Interviewer: The target is a bacterial SUF system NifU family Fe-S cluster assembly protein.

Its sequence is: MDLDALYQDIILDHYKHPRNYGPIASEEVLMDEENPLCGDHIRLTAAVKDGVVQSVRFDGKGCAISMASSSMMTESVIDKPIEEARGVIRSFLASMRGDHPMDPEQAGDLIALEGVKKYPLRIKCATLGWHAIETALQKIAPHQ

The starting minibinder is: SEAMRKIERLRLLLFILAQPADSPEWIEMLEEQVEEFLRVKRRIKRAVEATPEEERQFREIERAGERLLRETRRRKAAQ

Here is the predicted structure of the unmutated complex.
């Protein structure tokens, strides 16, 4: 099997069937972010209970990269202790900056985004939702 | 085959590169990246042995990249 064809299919699946995606009531919105360079727009809400990321939901519109990455992000952080979720977020953002490759055994569907690193302009598409959840978690449970 | 692996890689990269872009800064960067994509594609094509079907697929990728470049340049000129 050609892994690059699989990666494209993974991105398309998350784009067409985004996880944790749906309309967010205005009073529930924690983050409302745009990427002015590509026109992507995400709104996000999240909840932490007993130190665990209980839920993350997003809506908005964007290219397949930003939507699929946001979908993957929700699956990567939900049901994790908040410090573990922060670690996942930091690792993804560092990888997109080029600090390290993704670990294929730990990345899950995120490995499909590895090719995005070749195109700096698409890195911002891939990271929009991740910056949004990073900020949202800081608002909900400020790091001491 | 090696040619087929390279074709699928180029398809993924073109898919990522071809996503919509709206701002003038993105249009400028996109032109440079599509030009580089086409240079890399030509280098890969010269380095592999390809069947007639694989040759057709390389041509399809090149035509799609050239269309993206022309569209990008048209949008750049309209700014």
């Amino acid at each position: 099997m050609d892994l690059d064809a699989l990666y494209q299919d993974i991105i398309l699946d998350h784009y067409k069937h985004p996880r944790n995606y749906g309309p967010i009531a205005s009073e529930e919105v924690l983050m409302d972010e745009e990427n002015p360079l590509c026109g992507d727009h995400i709104r996000l809400t999240a909840a932490v209970k007993d130190g665990v990321v209980q839920s993350v939901r997003f809506d908005g519109k964007g290219c397949a990269i930003s939507m699929a990455s946001s979908s993957m992000m929700t699956e990567s952080v939900i049901d994790k202790p908040i410090e573990e979720a922060r670690g996942v977020i930091r690792s993804f953002l560092a990888s997109m900056r080029g600090d390290h490759p993704m670990d294929p055994e730990q990345a899950g569907d995120l490995i499909a985004l590895e090719g995005v690193k070749k195109y700096p302009l698409r890195i911002k598409c891939a990271t929009l939702g991740w910056h949004a959840i990073e900020t949202a978690l800081q608002k909900i449970a400020p790091h001491q | 085959s090696e040619a087929m692996r390279k074709i699928e890689r180029l398809r993924l990269l073109l898919f990522i590169l071809a996503q919509p872009a709206d701002s003038p800064e993105w249009i400028e960067m996109l032109e440079e990246q599509v030009e580089e994509f086409l240079r890399v594609k030509r280098r890969i094509k010269r380095a592999v042995e390809a069947t007639p079907e694989e040759e057709r697929q390389f041509r399809e990728i090149e035509r799609a990249g050239e269309r993206l470049l022309r569209e990008t340049r048209r949008r750049k000129a309209a700014q």

Every structure and outcome here is a computer prediction, with nothing measured in a lab.

The first candidate carries A21V and V40E. The binder's loop residue Ala21 only grazes target Arg122, and Val40, in helix 2, has no lasting contact. Does the pair compromise binding relative to the starting design?

Designer: No, it's a predicted improvement, so this becomes the parent, the design that further mutations build on. Glu40 forms a salt bridge with target Lys118, Val21 brushes target Leu37, Leu121 and Arg122, and binder Asp22 gains contacts with target Leu37 and Cys38. The charge pairing, a better-seated loop or both could be responsible.

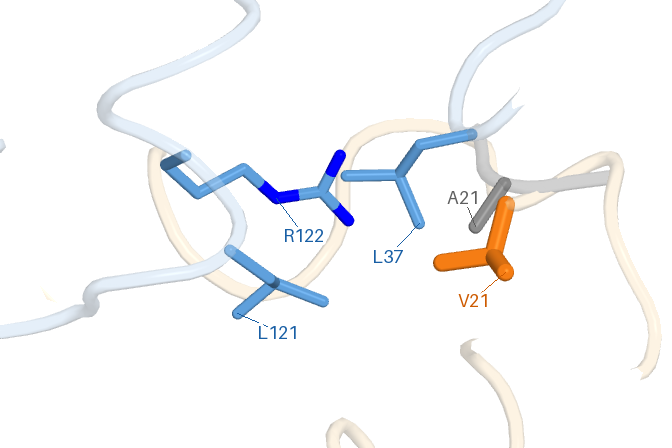
A21V is shown with the old side chain in gray, the new one in orange, and target Leu37, Leu121 and Arg122 in blue. Dashes in these pictures mark polar contacts in a single prediction; some don't hold up in repeat predictions, and the text doesn't count them.

Interviewer: In the binder's loop, Asp22 lies against target Cys38 and shares a backbone hydrogen bond with Leu37. Is D22S expected to increase affinity?

Designer: No change is expected, and the parent stays. Serine loses the Cys38 contact but keeps the hydrogen bond, which suggests the backbone matters more here than the side chain.

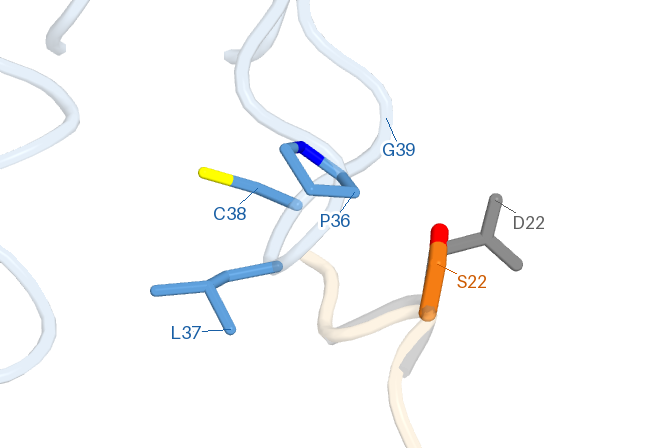
D22S is shown with target Pro36, Leu37, Cys38 and Gly39.

Interviewer: Ile16, in binder helix 1, nestles among target Ile65, Gly115, Val116 and Arg122. Would I16V hurt how the binder sticks?

Designer: Yes, it's predicted to hurt badly. Valine keeps Val116 and Arg122, including a backbone hydrogen bond to the arginine, but no longer reaches Ile65 or Gly115. Being one carbon shorter, it probably leaves this largely nonpolar pocket underfilled.

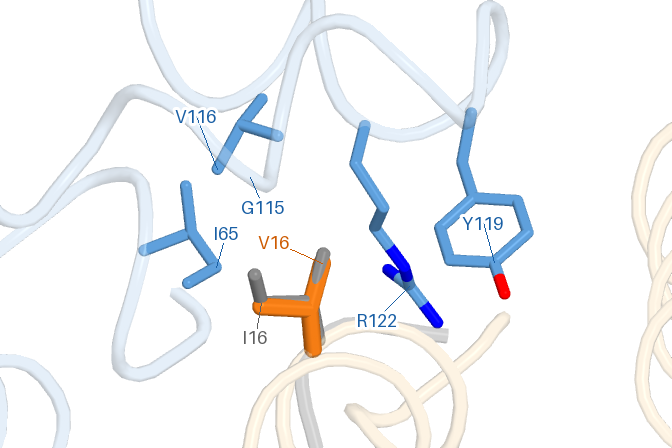
I16V is shown among target Ile65, Gly115, Val116, Tyr119 and Arg122.

Interviewer: On the same helix, Arg5 skims target Asp2 and Asp4, and Arg11 skims target Gln8. Should the candidate with R5Y and R11T be considered a downgrade from the parent?

Designer: Yes, a predicted downgrade. Tyr5 rests on target Asp2, and Thr11 still hardly meets Gln8. Binder Glu8 now sits near the like-charged Asp2, and binder Leu13 loses target Gly115. Removing two positive charges near an acidic stretch may be the cost, though the mutations can't be judged separately.

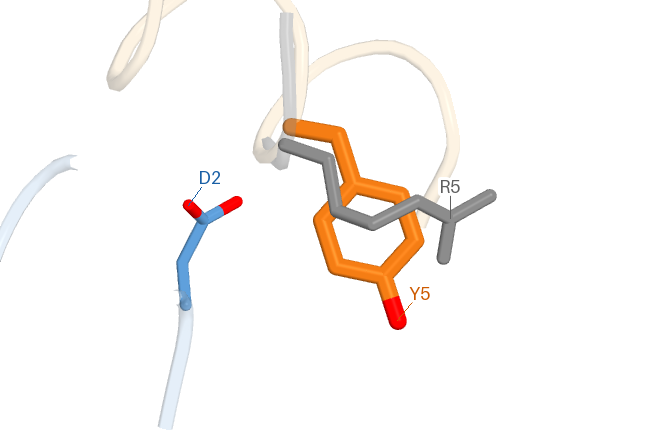
R5Y is shown beside target Asp2.

Interviewer: Pro20, in the binder's loop, hydrogen-bonds through its backbone to target Arg122. Does P20Y compromise binding?

Designer: Yes, severely, according to the prediction. The binder can't be placed reliably, so there are no new contacts to describe. Proline restricts the backbone and may hold the loop in shape, and a bulky tyrosine may also lack room.

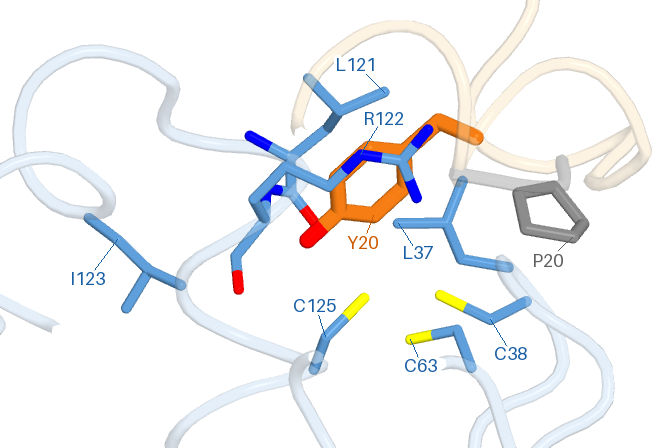
P20Y is laid onto the parent's pose, near target Leu37, Cys38, Cys63 and Arg122.

Interviewer: Met29, in binder helix 2, leans on target Leu121. Is M29L expected to increase affinity?

Designer: No, it's expected to stay about the same, so the parent is kept. Leucine also meets Leu121, and binder Asp22 picks up target Gly39. Either hydrophobic side chain seems adequate for this patch.

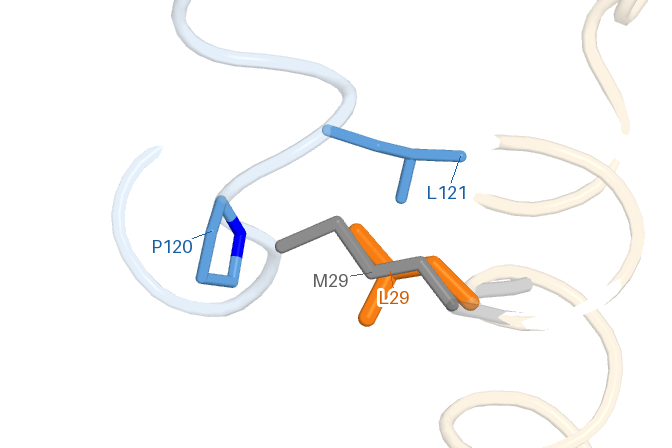
M29L is shown with target Pro120 and Leu121.

Interviewer: Leu13, in binder helix 1, sits against target Gly115, Lys118 and Tyr119. Would L13S hurt the binder's hold?

Designer: Yes, it's predicted to hurt. Serine still touches Tyr119 and adds a hydrogen bond to it, but loses Gly115 and Lys118. The polar bond apparently doesn't repay the loss of leucine's broad nonpolar surface.

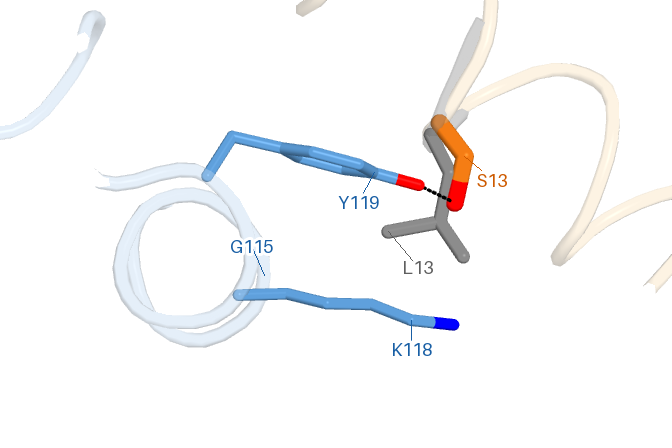
L13S is shown with target Gly115, Lys118 and Tyr119.

Interviewer: Glu8, also in binder helix 1, contacts target Asp2 and Ala5. Should E8S count as a downgrade?

Designer: No, it's a predicted upgrade and becomes the parent. Serine gives up Ala5 and hydrogen-bonds to Asp2. The benefit could come from that bond, or simply from taking a long, negative side chain away from an acidic neighbor.

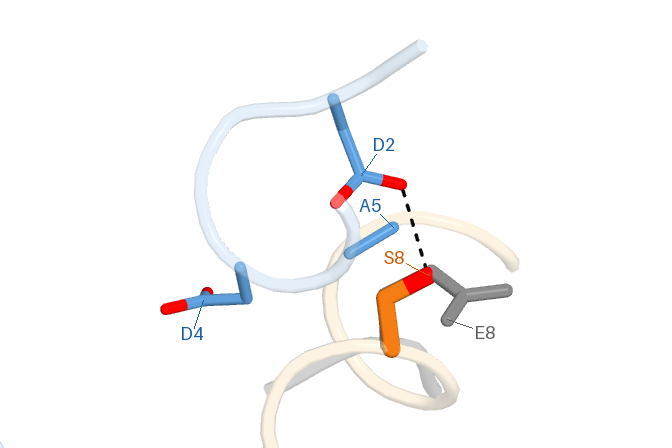
E8S is shown with target Asp2, Asp4 and Ala5.

Interviewer: Back at binder Pro20, with its backbone bond to target Arg122, does P20E compromise binding relative to this parent?

Designer: Yes, the computed loss is large, and no trustworthy arrangement of the complex emerges. Glutamate and tyrosine differ greatly yet fare alike, which points to a need for proline's rigidity or compactness.

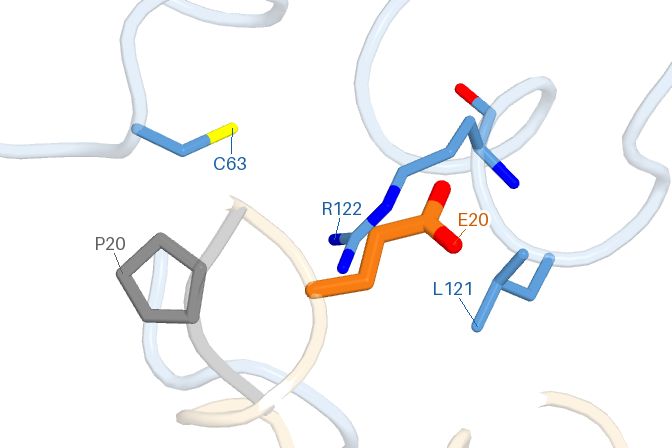
P20E is laid onto the parent's pose, beside target Cys63, Leu121 and Arg122.

Interviewer: Binder Ser8 hydrogen-bonds to target Asp2, and Gln33, in helix 2, touches target Tyr119. Are S8M and Q33D together expected to increase affinity?

Designer: No, a large decrease is expected. Met8 touches Asp2 and Ala5 without the hydrogen bond, and Asp33 stays on Tyr119. Among other shifts, binder Met29 loses target Pro120 and Leu121, and binder Ile16 trades target Ile65 for Tyr119. Disturbed hydrophobic packing is a plausible cause, but either mutation could be behind it.

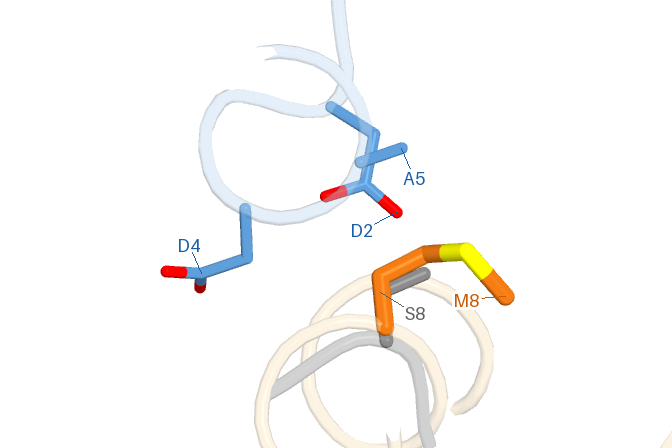
S8M is shown with target Asp2, Asp4 and Ala5.

Interviewer: Arg9, in binder helix 1, lies against target Asp4 and forms a salt bridge with it. Would R9P hurt binding?

Designer: Yes, it's predicted to hurt greatly, leaving the binder's position uncertain. Proline can't form the salt bridge and lacks the backbone hydrogen a helix relies on, so both charge and shape may suffer.

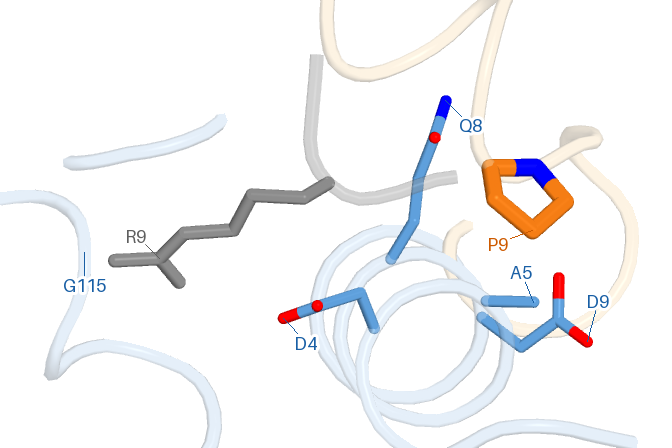
R9P is laid onto the parent's pose, near target Asp4, Ala5 and Gln8.

Interviewer: Trp26, in binder helix 2, presses on target Leu37, Leu121 and Lys124. Should the W26G candidate be considered a downgrade?

Designer: No, it's a large predicted upgrade and the new parent. Glycine makes only faint contact with Leu37 and Leu121, but binder Met29 now reaches Leu37 and binder Asp22 reaches target Gly39. Binder Ser23 gains a hydrogen bond to the backbone of target Pro36, while losing its backbone-to-backbone bond with Leu37. Tryptophan's bulk may have kept its neighbors from settling against this target loop.

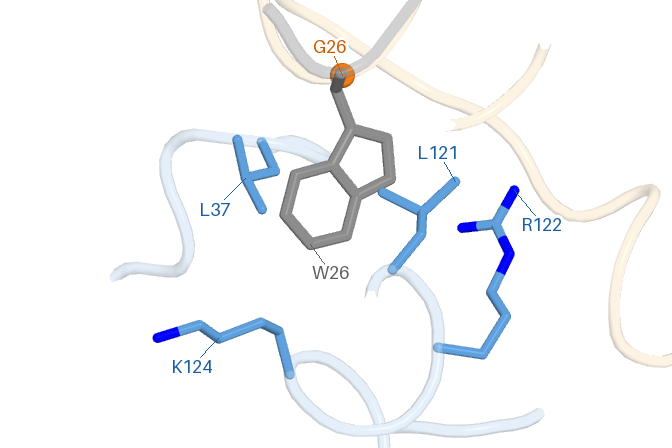
W26G is shown with target Leu37, Leu121, Arg122 and Lys124.

Interviewer: Binder Asp22 now contacts target Leu37, Cys38 and Gly39, and binder Ser23 hydrogen-bonds to the backbone of target Pro36 and Leu37. Do D22S and S23A together compromise binding?

Designer: No, the candidate is predicted to match the parent, which stays. Ser22 keeps only the backbone bond to Leu37, Ala23 just brushes Pro36 and Leu37, and binder Met29 loses Leu37. Those lost contacts appear dispensable, so they probably don't explain the gain from W26G either.

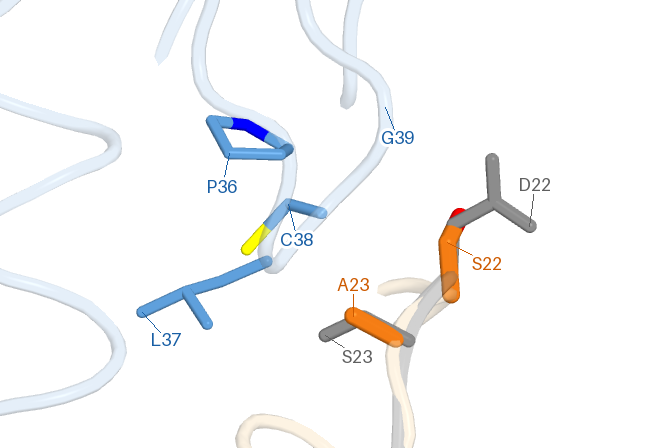
D22S and S23A are shown with target Pro36, Leu37, Cys38 and Gly39.

Interviewer: Phe15, in binder helix 1, lies across Gln8, Ile11 and Leu12 of a target helix. Is F15Q expected to increase affinity?

Designer: No, a steep decrease is expected, with no dependable binding geometry. Polar glutamine is probably a poor substitute for an aromatic ring covering the greasy side chains of Ile11 and Leu12.

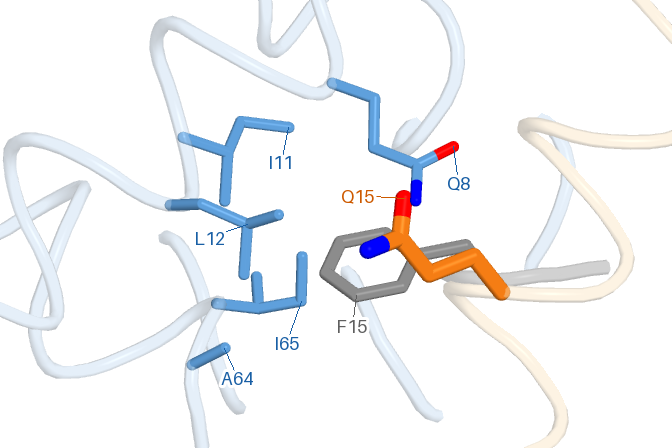
F15Q is laid onto the parent's pose, among target Gln8, Ile11, Leu12, Ala64 and Ile65.

Interviewer: Binder Ser8 has its hydrogen bond to target Asp2. Would S8A hurt how the binder sticks?

Designer: No real effect is predicted, and the parent keeps serine. Alanine touches Asp2 without that bond. Serine's advantage over glutamate therefore probably comes from being small and uncharged.

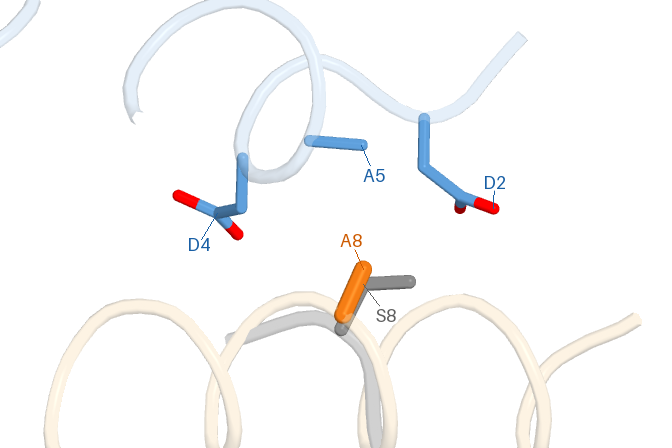
S8A is shown with target Asp2, Asp4 and Ala5.

Interviewer: The binder's Leu12, in helix 1, fits against target Asp4, Tyr7 and Gln8, and its loop residue Val21 against target Leu121. Is the candidate with L12G and V21W a downgrade?

Designer: Yes, a large predicted downgrade. Gly12 holds no consistent contact, and Trp21 meets target Cys38 instead of Leu121. Binder Arg9 loses its packing against Asp4, and binder Asp22 loses target Cys38 and Gly39. Glycine may leave a gap and tryptophan may crowd the loop, but their effects can't be separated.

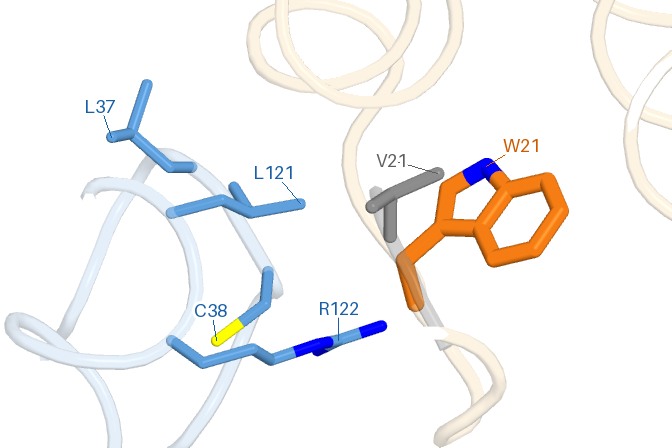
V21W is shown with target Leu37, Cys38, Leu121 and Arg122.

Interviewer: Which candidate ranks highest overall?

Designer: The one carrying E8S, A21V, W26G and V40E, which has a confidently modelled interface and is predicted to be far better than the start.

Its sequence is: SEAMRKISRLRLLLFILAQPVDSPEGIEMLEEQVEEFLREKRRIKRAVEATPEEERQFREIERAGERLLRETRRRKAAQ

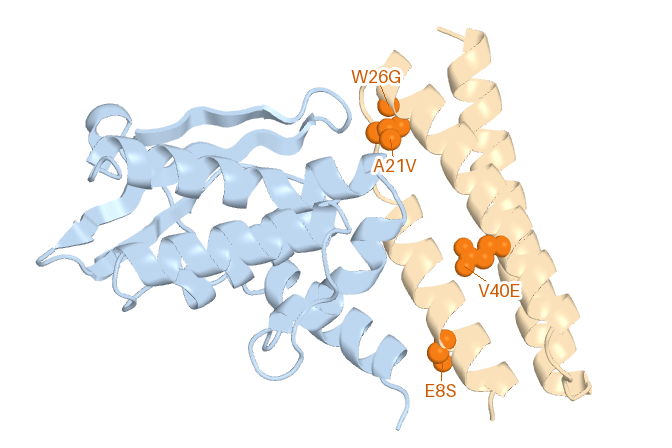
The whole complex is shown with the target in pale blue, the binder in pale orange and the side chains that differ from the start as orange spheres.

Interviewer: What does this target want from a binder?

Designer: The predictions favor a full hydrophobic face on binder helix 1. That means Phe15 over target Ile11 and Leu12, Ile16 reaching target Ile65 and Val116, and Leu13 against target Lys118 and Tyr119. Binder Leu12 probably belongs with them, though it changes only in a pair. In the loop they favor Pro20, one of several binder residues whose backbones hydrogen-bond to target Arg122.

Near the target's acidic Asp2 and Asp4, they favor Arg9 and a small, neutral residue at binder position 8. At position 26, glycine does much better than tryptophan. Val21 and Glu40, which pairs with target Lys118, are favored together. Position 29 accepts methionine or leucine, and positions 22 and 23 tolerate small replacements.

They argue against smaller or more polar side chains on the hydrophobic face, replacing Pro20, and putting proline at position 9. The combinations R5Y with R11T, S8M with Q33D, and L12G with V21W are also predicted to weaken binding.